# Side-chain changes in a nanobody designed against ORF19

The target is ORF19 from Nitrosopumilaceae spindle-shaped virus.

Target sequence: MAKRGLDIMSLIVHLLNQISQYEVGNIDKLPTVKEYKKLFNSLDFDEIDNFLRGCESHISSVQKTEHLVESQKKDICHNVLVLYKMAKPIATKKMKSRLMGDLKQ

Starting nanobody, numbered sequentially along the chain: QVQLVESGGGLVQAGGSLRLSCAASGSTDSISFMGWYRQAPGKERELVAAISYSGTVTYYADSVKGRFTISRDNAKNTVYLQMNSLKPEDTAVYYCAALTRTSTDLYWGQGTQVTVSS

Predicted complex (target, then binder):
């Protein structure tokens, strides 16, 4: 269901934690760009749309967090934007493909 | 399950502006995305712009980029098409459409005529 916000937010948090753990040296590699794109392509349109909305909401929440210093806020938001920028073209392609395919019928 | 009603069409001089509205009713929480199509006489219907339910994902045909803006008001279940710098080539019947999560076919509105005079 497209309204499974907890599952999508859990995915966002998981991916951000992976990046954070890599940055501090707790894991030695991240998924490749191809592996991230494979993940995003596996989502249906409502799931990837919710992922993008969740990224936007998370940026807003981080910017309002009082206990984080500005450099921490910038780092977290940068990592969210990296994921967002990989996912958004895939979401756009999914939407366009459905709308163009239905027109030809 | 989903009903779409367009409004805002009319006659306008080239260079002018119009705003189209598409109000959705019925099972609107099942809509994944909505779009505007247009069909000029003797031509095939073409996709003009589309917007996801969240508003995060948009698409524009190359012929309208920079001139048309799609937006939505979720509280009113309404999608808008702001059409600026209109050209005679934009003359067409404009159709609102919606696709739900489970449907294989689009839901269509009745269409609204837009006529741009030179």
């Amino acid at each position: 269901m497209a309204k499974r916000g907890l599952d999508i937010m859990s995915l966002i948090v998981h991916l951000l934690n992976q990046i954070s753990q890599y940055e501090v040296g707790n894991i030695d590699k991240l998924p490749t760009v191809k592996e991230y794109k494979k993940l995003f392509n596996s989502l249906d349109f409502d799931e990837i749309d919710n992922f993008l909305r969740g990224c936007e909401s998370h940026i807003s929440s981080v910017q309002k967090t009082e206990h984080l210093v500005e450099s921490q806020k910038k780092d977290i938001c940068h990592n969210v934007l990296v994921l967002y920028k990989m996912a958004k073209p895939i979401a756009t392609k999914k939407m366009k493909s459905r709308l163009m395919g239905d027109l030809k019928q | 399950q989903v009903q779409l009603v367009e409004s805002g069409g009319g006659l306008v001089q080239a260079g002018g502006s119009l705003r189209l509205s598409c109000a959705a009713s019925g099972s609107t929480d099942s809509i994944s995305f909505m779009g505007w199509y247009r069909q000029a006489p003797g031509k095939e219907r073409e996709l003009v712009a589309a917007i996801s339910y969240s508003g995060t994902v948009t698409y524009y045909a190359d012929s309208v980029k920079g001139r048309f803006t799609i937006s939505r008001d979720n509280a009113k279940n309404t999608v808008y098409l702001q059409m600026n710098s209109l050209k005679p080539e934009d003359t067409a019947v404009y159709y609102c459409a919606a696709l739900t999560r489970t449907s294989t076919d689009l839901y269509w509105g009745q269409g609204t005529q837009v006529t741009v005079s030179s």

All structures here are computed, so every effect on binding is a prediction, not a measurement.

## 1. I51P/Y59N

Versus the template (the best design so far, initially the starting nanobody), the I51P/Y59N variant is probably a much weaker binder. In the binder's CDR2, Ile51 only grazes target Met95, while Tyr59 rests against target Lys96. The variant cannot be placed reliably on the target. Proline may distort the backbone, and asparagine offers less surface to the lysine, but their effects cannot be separated. The template is unchanged.

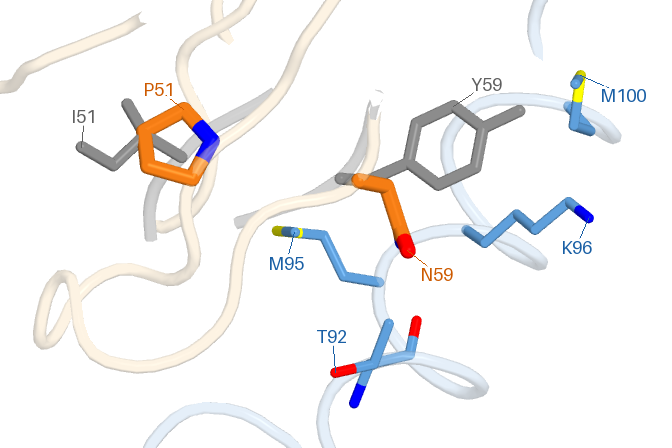
I51P/Y59N laid onto the template's pose near target Thr92, Met95, Lys96 and Met100, with old side chains gray, new ones orange and target residues blue. Throughout, dashed lines are the polar contacts of just the one model drawn; the description keeps to bonds found in a majority of the models.

## 2. S103F

Against the target, the S103F form is predicted to perform worse than the template. Binder Ser103, in CDR3, makes a backbone hydrogen bond to target Arg98, and the variant has no dependable pose. Phenylalanine retains the same backbone groups, so any harm may come indirectly, through the shape of the loop. Serine stays.

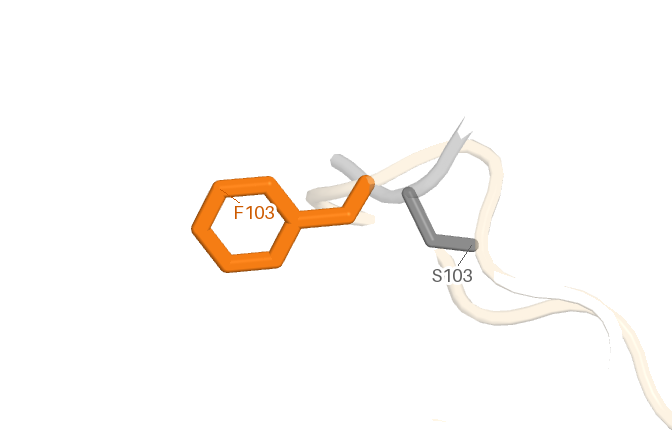
S103F, with no target residue close enough to be drawn.

## 3. R101V

With R101V, computed binding comes out weaker than for the template. Binder Arg101, in CDR3, lies against target Asp46 and forms a salt bridge with it. The valine variant's placement is uncertain, so the lost charge pair cannot be assumed to be the cause. A side chain branched close to the backbone may simply suit this loop poorly. The change is dropped.

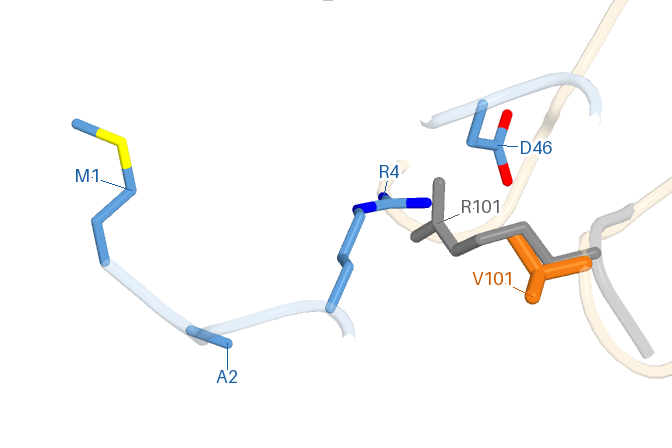
R101V with target Met1, Ala2, Arg4 and Asp46.

## 4. S54K/S103D

The S54K/S103D variant is probably a far weaker binder than the template. Binder Ser54, in CDR2, hydrogen-bonds to target Asp49 through both side chain and backbone, and its backbone also bonds to target Arg53. Binder Ser103 supplies the backbone bond to target Arg98. No trustworthy pose emerges for the variant. Lysine removes a well-placed hydroxyl and brings positive charge near Arg53, although the aspartate in CDR3 could also be responsible. Neither change is kept.

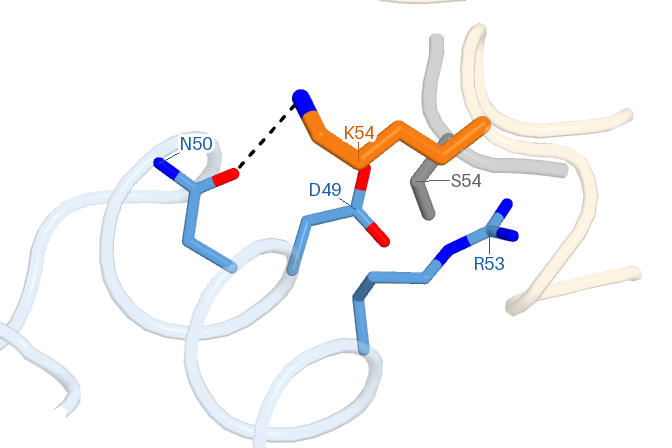
S54K with target Asp49, Asn50 and Arg53.

## 5. V57F/Y59R

The V57F/Y59R form is expected to perform much worse than the template. Binder Val57, in CDR2, nestles among target Phe45, Ala91, Thr92 and Met95, and binder Tyr59 leans on target Lys96. The variant's position on the target is unresolved. Phenylalanine may overfill the valine's site, and arginine may be repelled by the lysine, but neither is tested alone. The template stands.

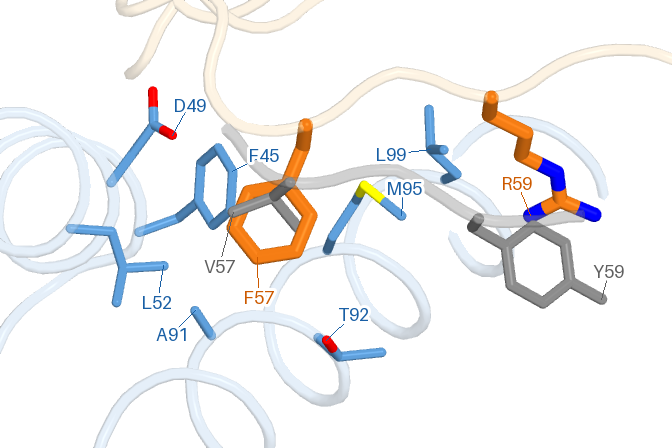
V57F/Y59R with target Phe45, Asp49, Leu52, Ala91, Thr92, Met95 and Leu99.

## 6. Y59F

With Y59F, predicted binding comes out about equal to that of the template. Binder Phe59 meets target Lys96 just as tyrosine does. This suggests that the ring makes the contact, as aromatic rings often do along a lysine's hydrocarbon chain, and that the hydroxyl adds little. With no gain, tyrosine is retained.

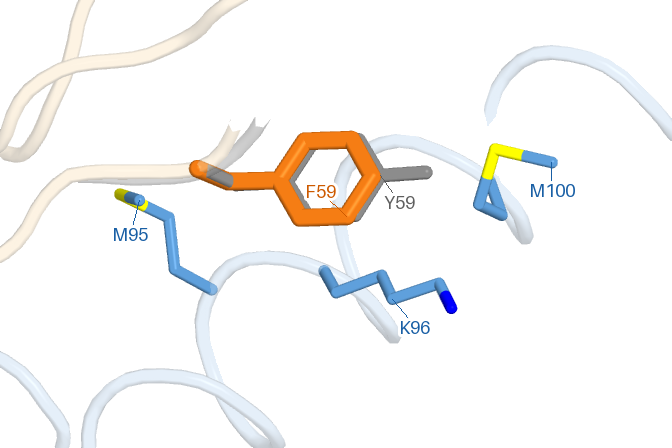
Y59F with target Met95, Lys96 and Met100.

## 7. V57D

Versus the template, the V57D variant is probably a much weaker binder. Binder Val57 occupies the largely nonpolar site formed by target Phe45, Ala91, Thr92 and Met95, and the aspartate variant yields no reliable pose. Since aspartate is close to valine in size, the likely problem is the cost of taking a charged group out of water and into these surroundings. Valine stays.

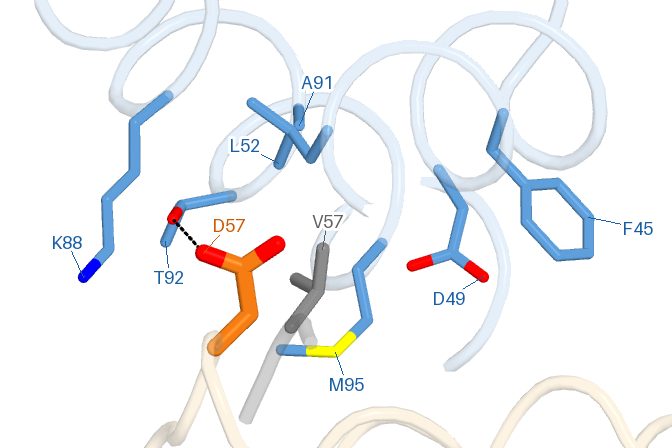
V57D with target Phe45, Asp49, Leu52, Lys88, Ala91, Thr92 and Met95.

## 8. L99F

Against the target, the L99F form is predicted to perform far better than the template. The binder's Leu99, in CDR3, lies against target Arg98. Phenylalanine keeps that contact and extends to target Leu99 and Asp102, so the broad ring plausibly covers this helical surface more fully.

CDR2 also adjusts. Binder Ala50 reaches target Leu99, while binder Thr56 gains a hydrogen bond to target Asp49 and contact with Arg53 but leaves Tyr84. The L99F variant becomes the template.

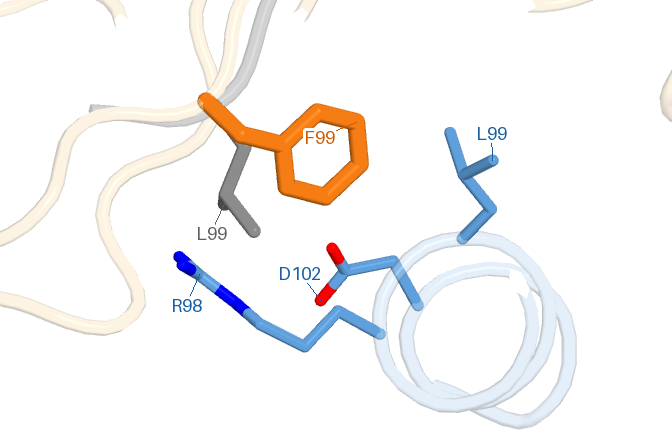
L99F with target Arg98, Leu99 and Asp102.

## 9. V57Q

With V57Q, modeled binding comes out much weaker than for the template. Binder Gln57 keeps the valine's neighbors, reaches target Lys88 and hydrogen-bonds to target Thr92. However, binder Ala50 loses contact with target Met95, and the hydrogen bonds from binder Ser52 and the Ser54 backbone to target Asp49 disappear. The longer, polar side chain seems to gain its own contacts by unseating the rest of CDR2. The change is discarded.

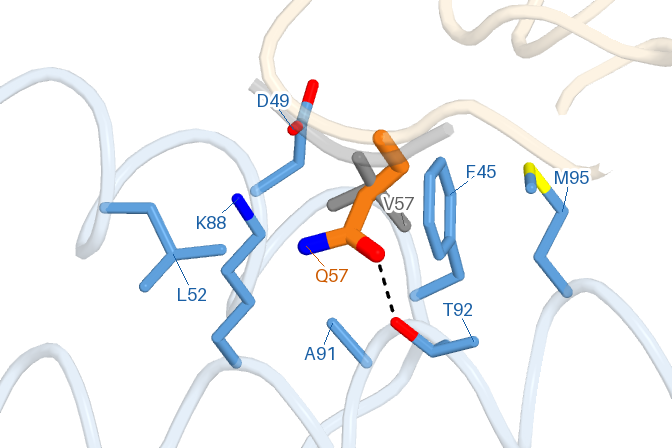
V57Q with target Phe45, Asp49, Leu52, Lys88, Ala91, Thr92 and Met95.

## 10. S54T/L106K

Versus the template, the S54T/L106K variant is probably the stronger binder. Binder Thr54 preserves the serine's hydrogen bonds to target Asp49 and its contact with Arg53, and now also presses against Asp49, presumably helped by the extra methyl group. In CDR3, binder Lys106 touches target Asp102 as leucine did and adds a salt bridge to it. Each change builds on an existing interaction, and the gain cannot be assigned to either alone. Both enter the template.

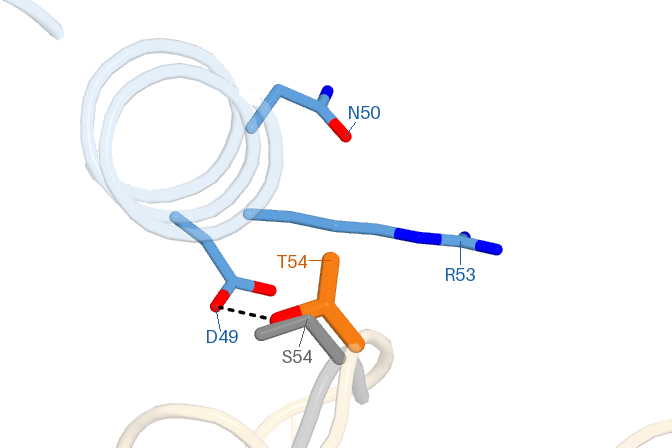
S54T with target Asp49, Asn50 and Arg53.

## 11. S32H/T58F

The S32H/T58F form is expected to perform much worse than the template. In CDR1, binder His32 maintains the serine's hydrogen bond to target Asp46 and adds contact with Phe45 and Asp46. In CDR2, binder Thr58 only brushes target Met95, and phenylalanine makes similarly faint contact with Thr92 and Met95. These contacts do not explain the decline, and neither change is carried forward.

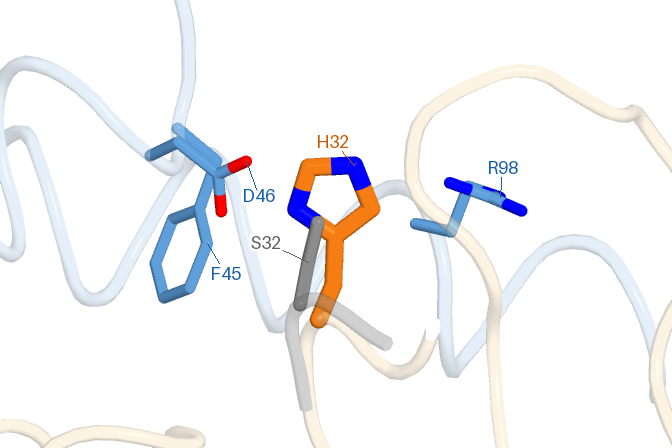
S32H with target Phe45, Asp46 and Arg98.

## 12. F33L

With F33L, predicted binding comes out far weaker than for the template. Binder Phe33, in CDR1, spans target Phe45, Met95, Arg98 and Leu99, whereas leucine reaches only Phe45 and Leu99. Tyr37 in the binder's framework also stops resting against target Leu99. A new hydrogen bond from binder Ser32 to target Arg98 apparently does not compensate. The site seems to need the ring's breadth as well as its hydrophobicity, and phenylalanine stays.

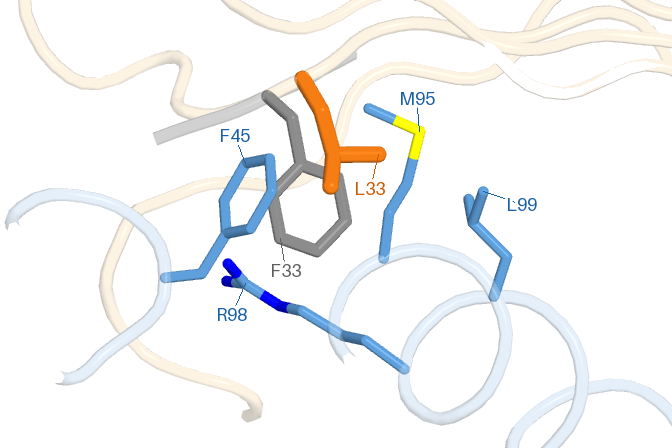
F33L with target Phe45, Met95, Arg98 and Leu99.

## 13. T56Y/V57Y

Versus the template, the T56Y/V57Y variant is probably a much weaker binder. Binder Thr56 hydrogen-bonds to target Asp49, touches Leu52 and Arg53, and bonds to Lys88 through its backbone. Tyrosine trades all this for contact and a hydrogen bond with target Glu56. Binder Tyr57 spreads to target Asp49, Leu52 and Lys88 but loses Thr92.

Elsewhere, binder Tyr37 and Ala50 lose their hold on target Leu99 and Met95, respectively, and binder Ser52 no longer bonds to target Asp49. The losses at Ala50 and Ser52 echo V57Q and suggest crowding of CDR2, though either tyrosine could contribute. The template is unchanged.

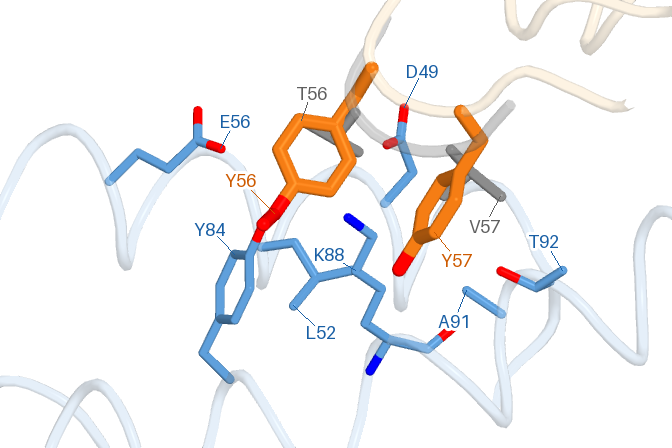
T56Y/V57Y with target Asp49, Leu52, Glu56, Tyr84, Lys88, Ala91 and Thr92.

## 14. R101G

Against the target, the R101G form is predicted to perform on a par with the template. Binder Arg101 now forms its salt bridge with Asp44, in a target loop, while glycine merely skims target Asp46 and Arg98. The bridge therefore appears dispensable, perhaps because it is exposed to water. The poorer result with valine could reflect its branching, although that step used an earlier template. Arginine remains.

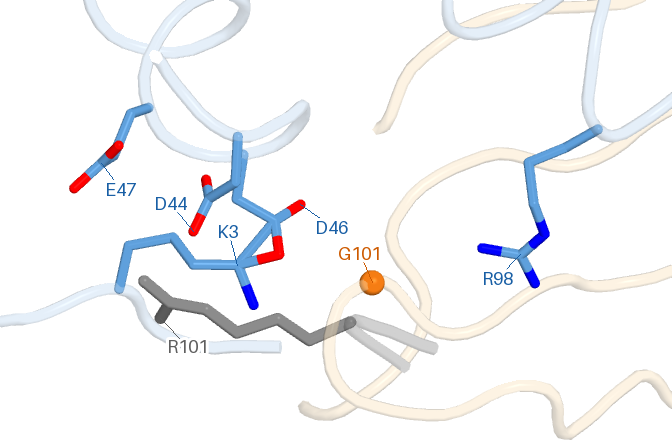
R101G with target Lys3, Asp44, Asp46, Glu47 and Arg98.

## 15. I51Y/T58K

With I51Y/T58K, computed binding comes out much weaker than for the template. Binder Ile51 and Thr58 each have only marginal contact with target Met95. Their replacements are similarly peripheral, with Lys58 also grazing target Thr92. The contacts offer no explanation, though the original residues may help support the shape of CDR2. Both are retained.

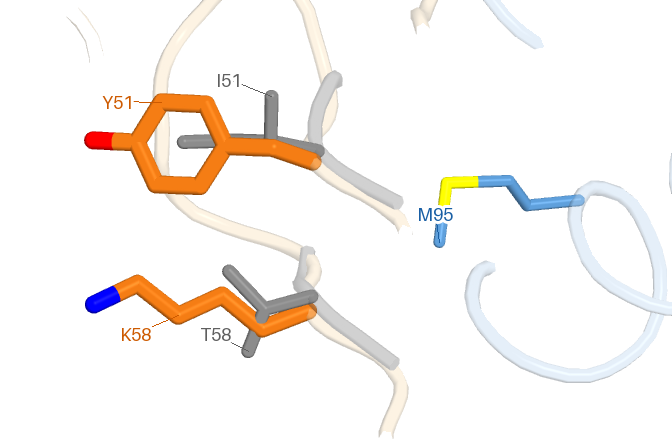
I51Y/T58K with target Met95.

## 16. T56I

Versus the template, the T56I variant is probably the stronger binder. Binder Ile56 gives up the threonine's hydrogen bonds to target Asp49 and Lys88, and instead fits against target Leu52, Arg53, Glu56 and Lys88. Isoleucine keeps threonine's branched shape while offering more nonpolar surface, which likely suits the leucine and the hydrocarbon stems of the charged residues. The change is adopted.

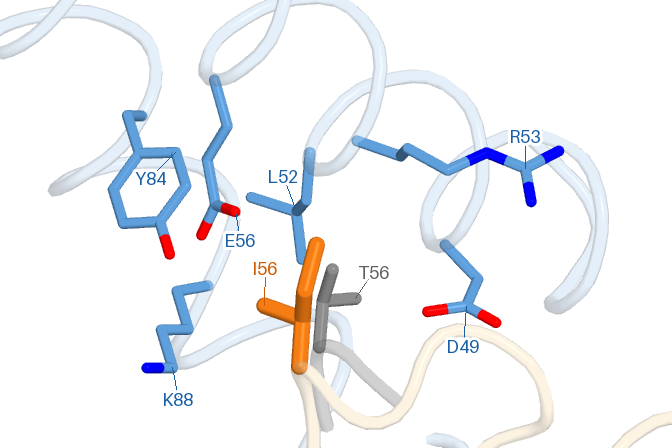
T56I with target Asp49, Leu52, Arg53, Glu56, Tyr84 and Lys88.

## Final design and the target's preferences

The best design overall carries S54T/T56I/L99F/L106K. Its interface is modeled with confidence, and it is predicted to bind far better than the starting nanobody.

Final sequence: QVQLVESGGGLVQAGGSLRLSCAASGSTDSISFMGWYRQAPGKERELVAAISYTGIVTYYADSVKGRFTISRDNAKNTVYLQMNSLKPEDTAVYYCAAFTRTSTDKYWGQGTQVTVSS

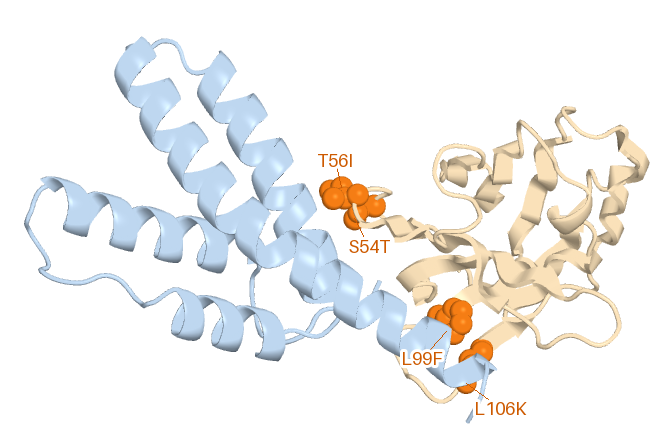
The whole final complex, with the target pale blue, the binder pale orange and side chains that differ from the start as orange spheres.

The predictions favor close nonpolar coverage of the target's helical surface around Phe45, Met95 and Leu99. On the binder, this means aromatic rings at positions 33 and 99, a compact valine at 57 and a branched hydrophobic residue at 56. Tyrosine and phenylalanine serve equally at 59. Binder framework residues Tyr37, Arg45 and Leu47, never varied, extend the interface over target Leu99, Met100 and Leu103.

The favored design also pairs the target's acidic groups. Small hydroxyl side chains at binder positions 32, 52 and 54 meet target Asp46 and Asp49, and binder Lys106 meets target Asp102, although the changes at 54 and 106 are supported only as a pair. The binder's CDR3 backbone holds target Arg98 through Thr100 and Thr102, while the Arg101 salt bridge seems optional.

The predictions disfavor shrinking binder Phe33, making position 57 polar, charged or probably bulkier, and placing valine at 101 or phenylalanine at 103. Binder positions 51 and 58 also warrant caution, since every variant altering them fares poorly, though always with another change present. Added contacts appear most useful when they leave the neighboring residues in place.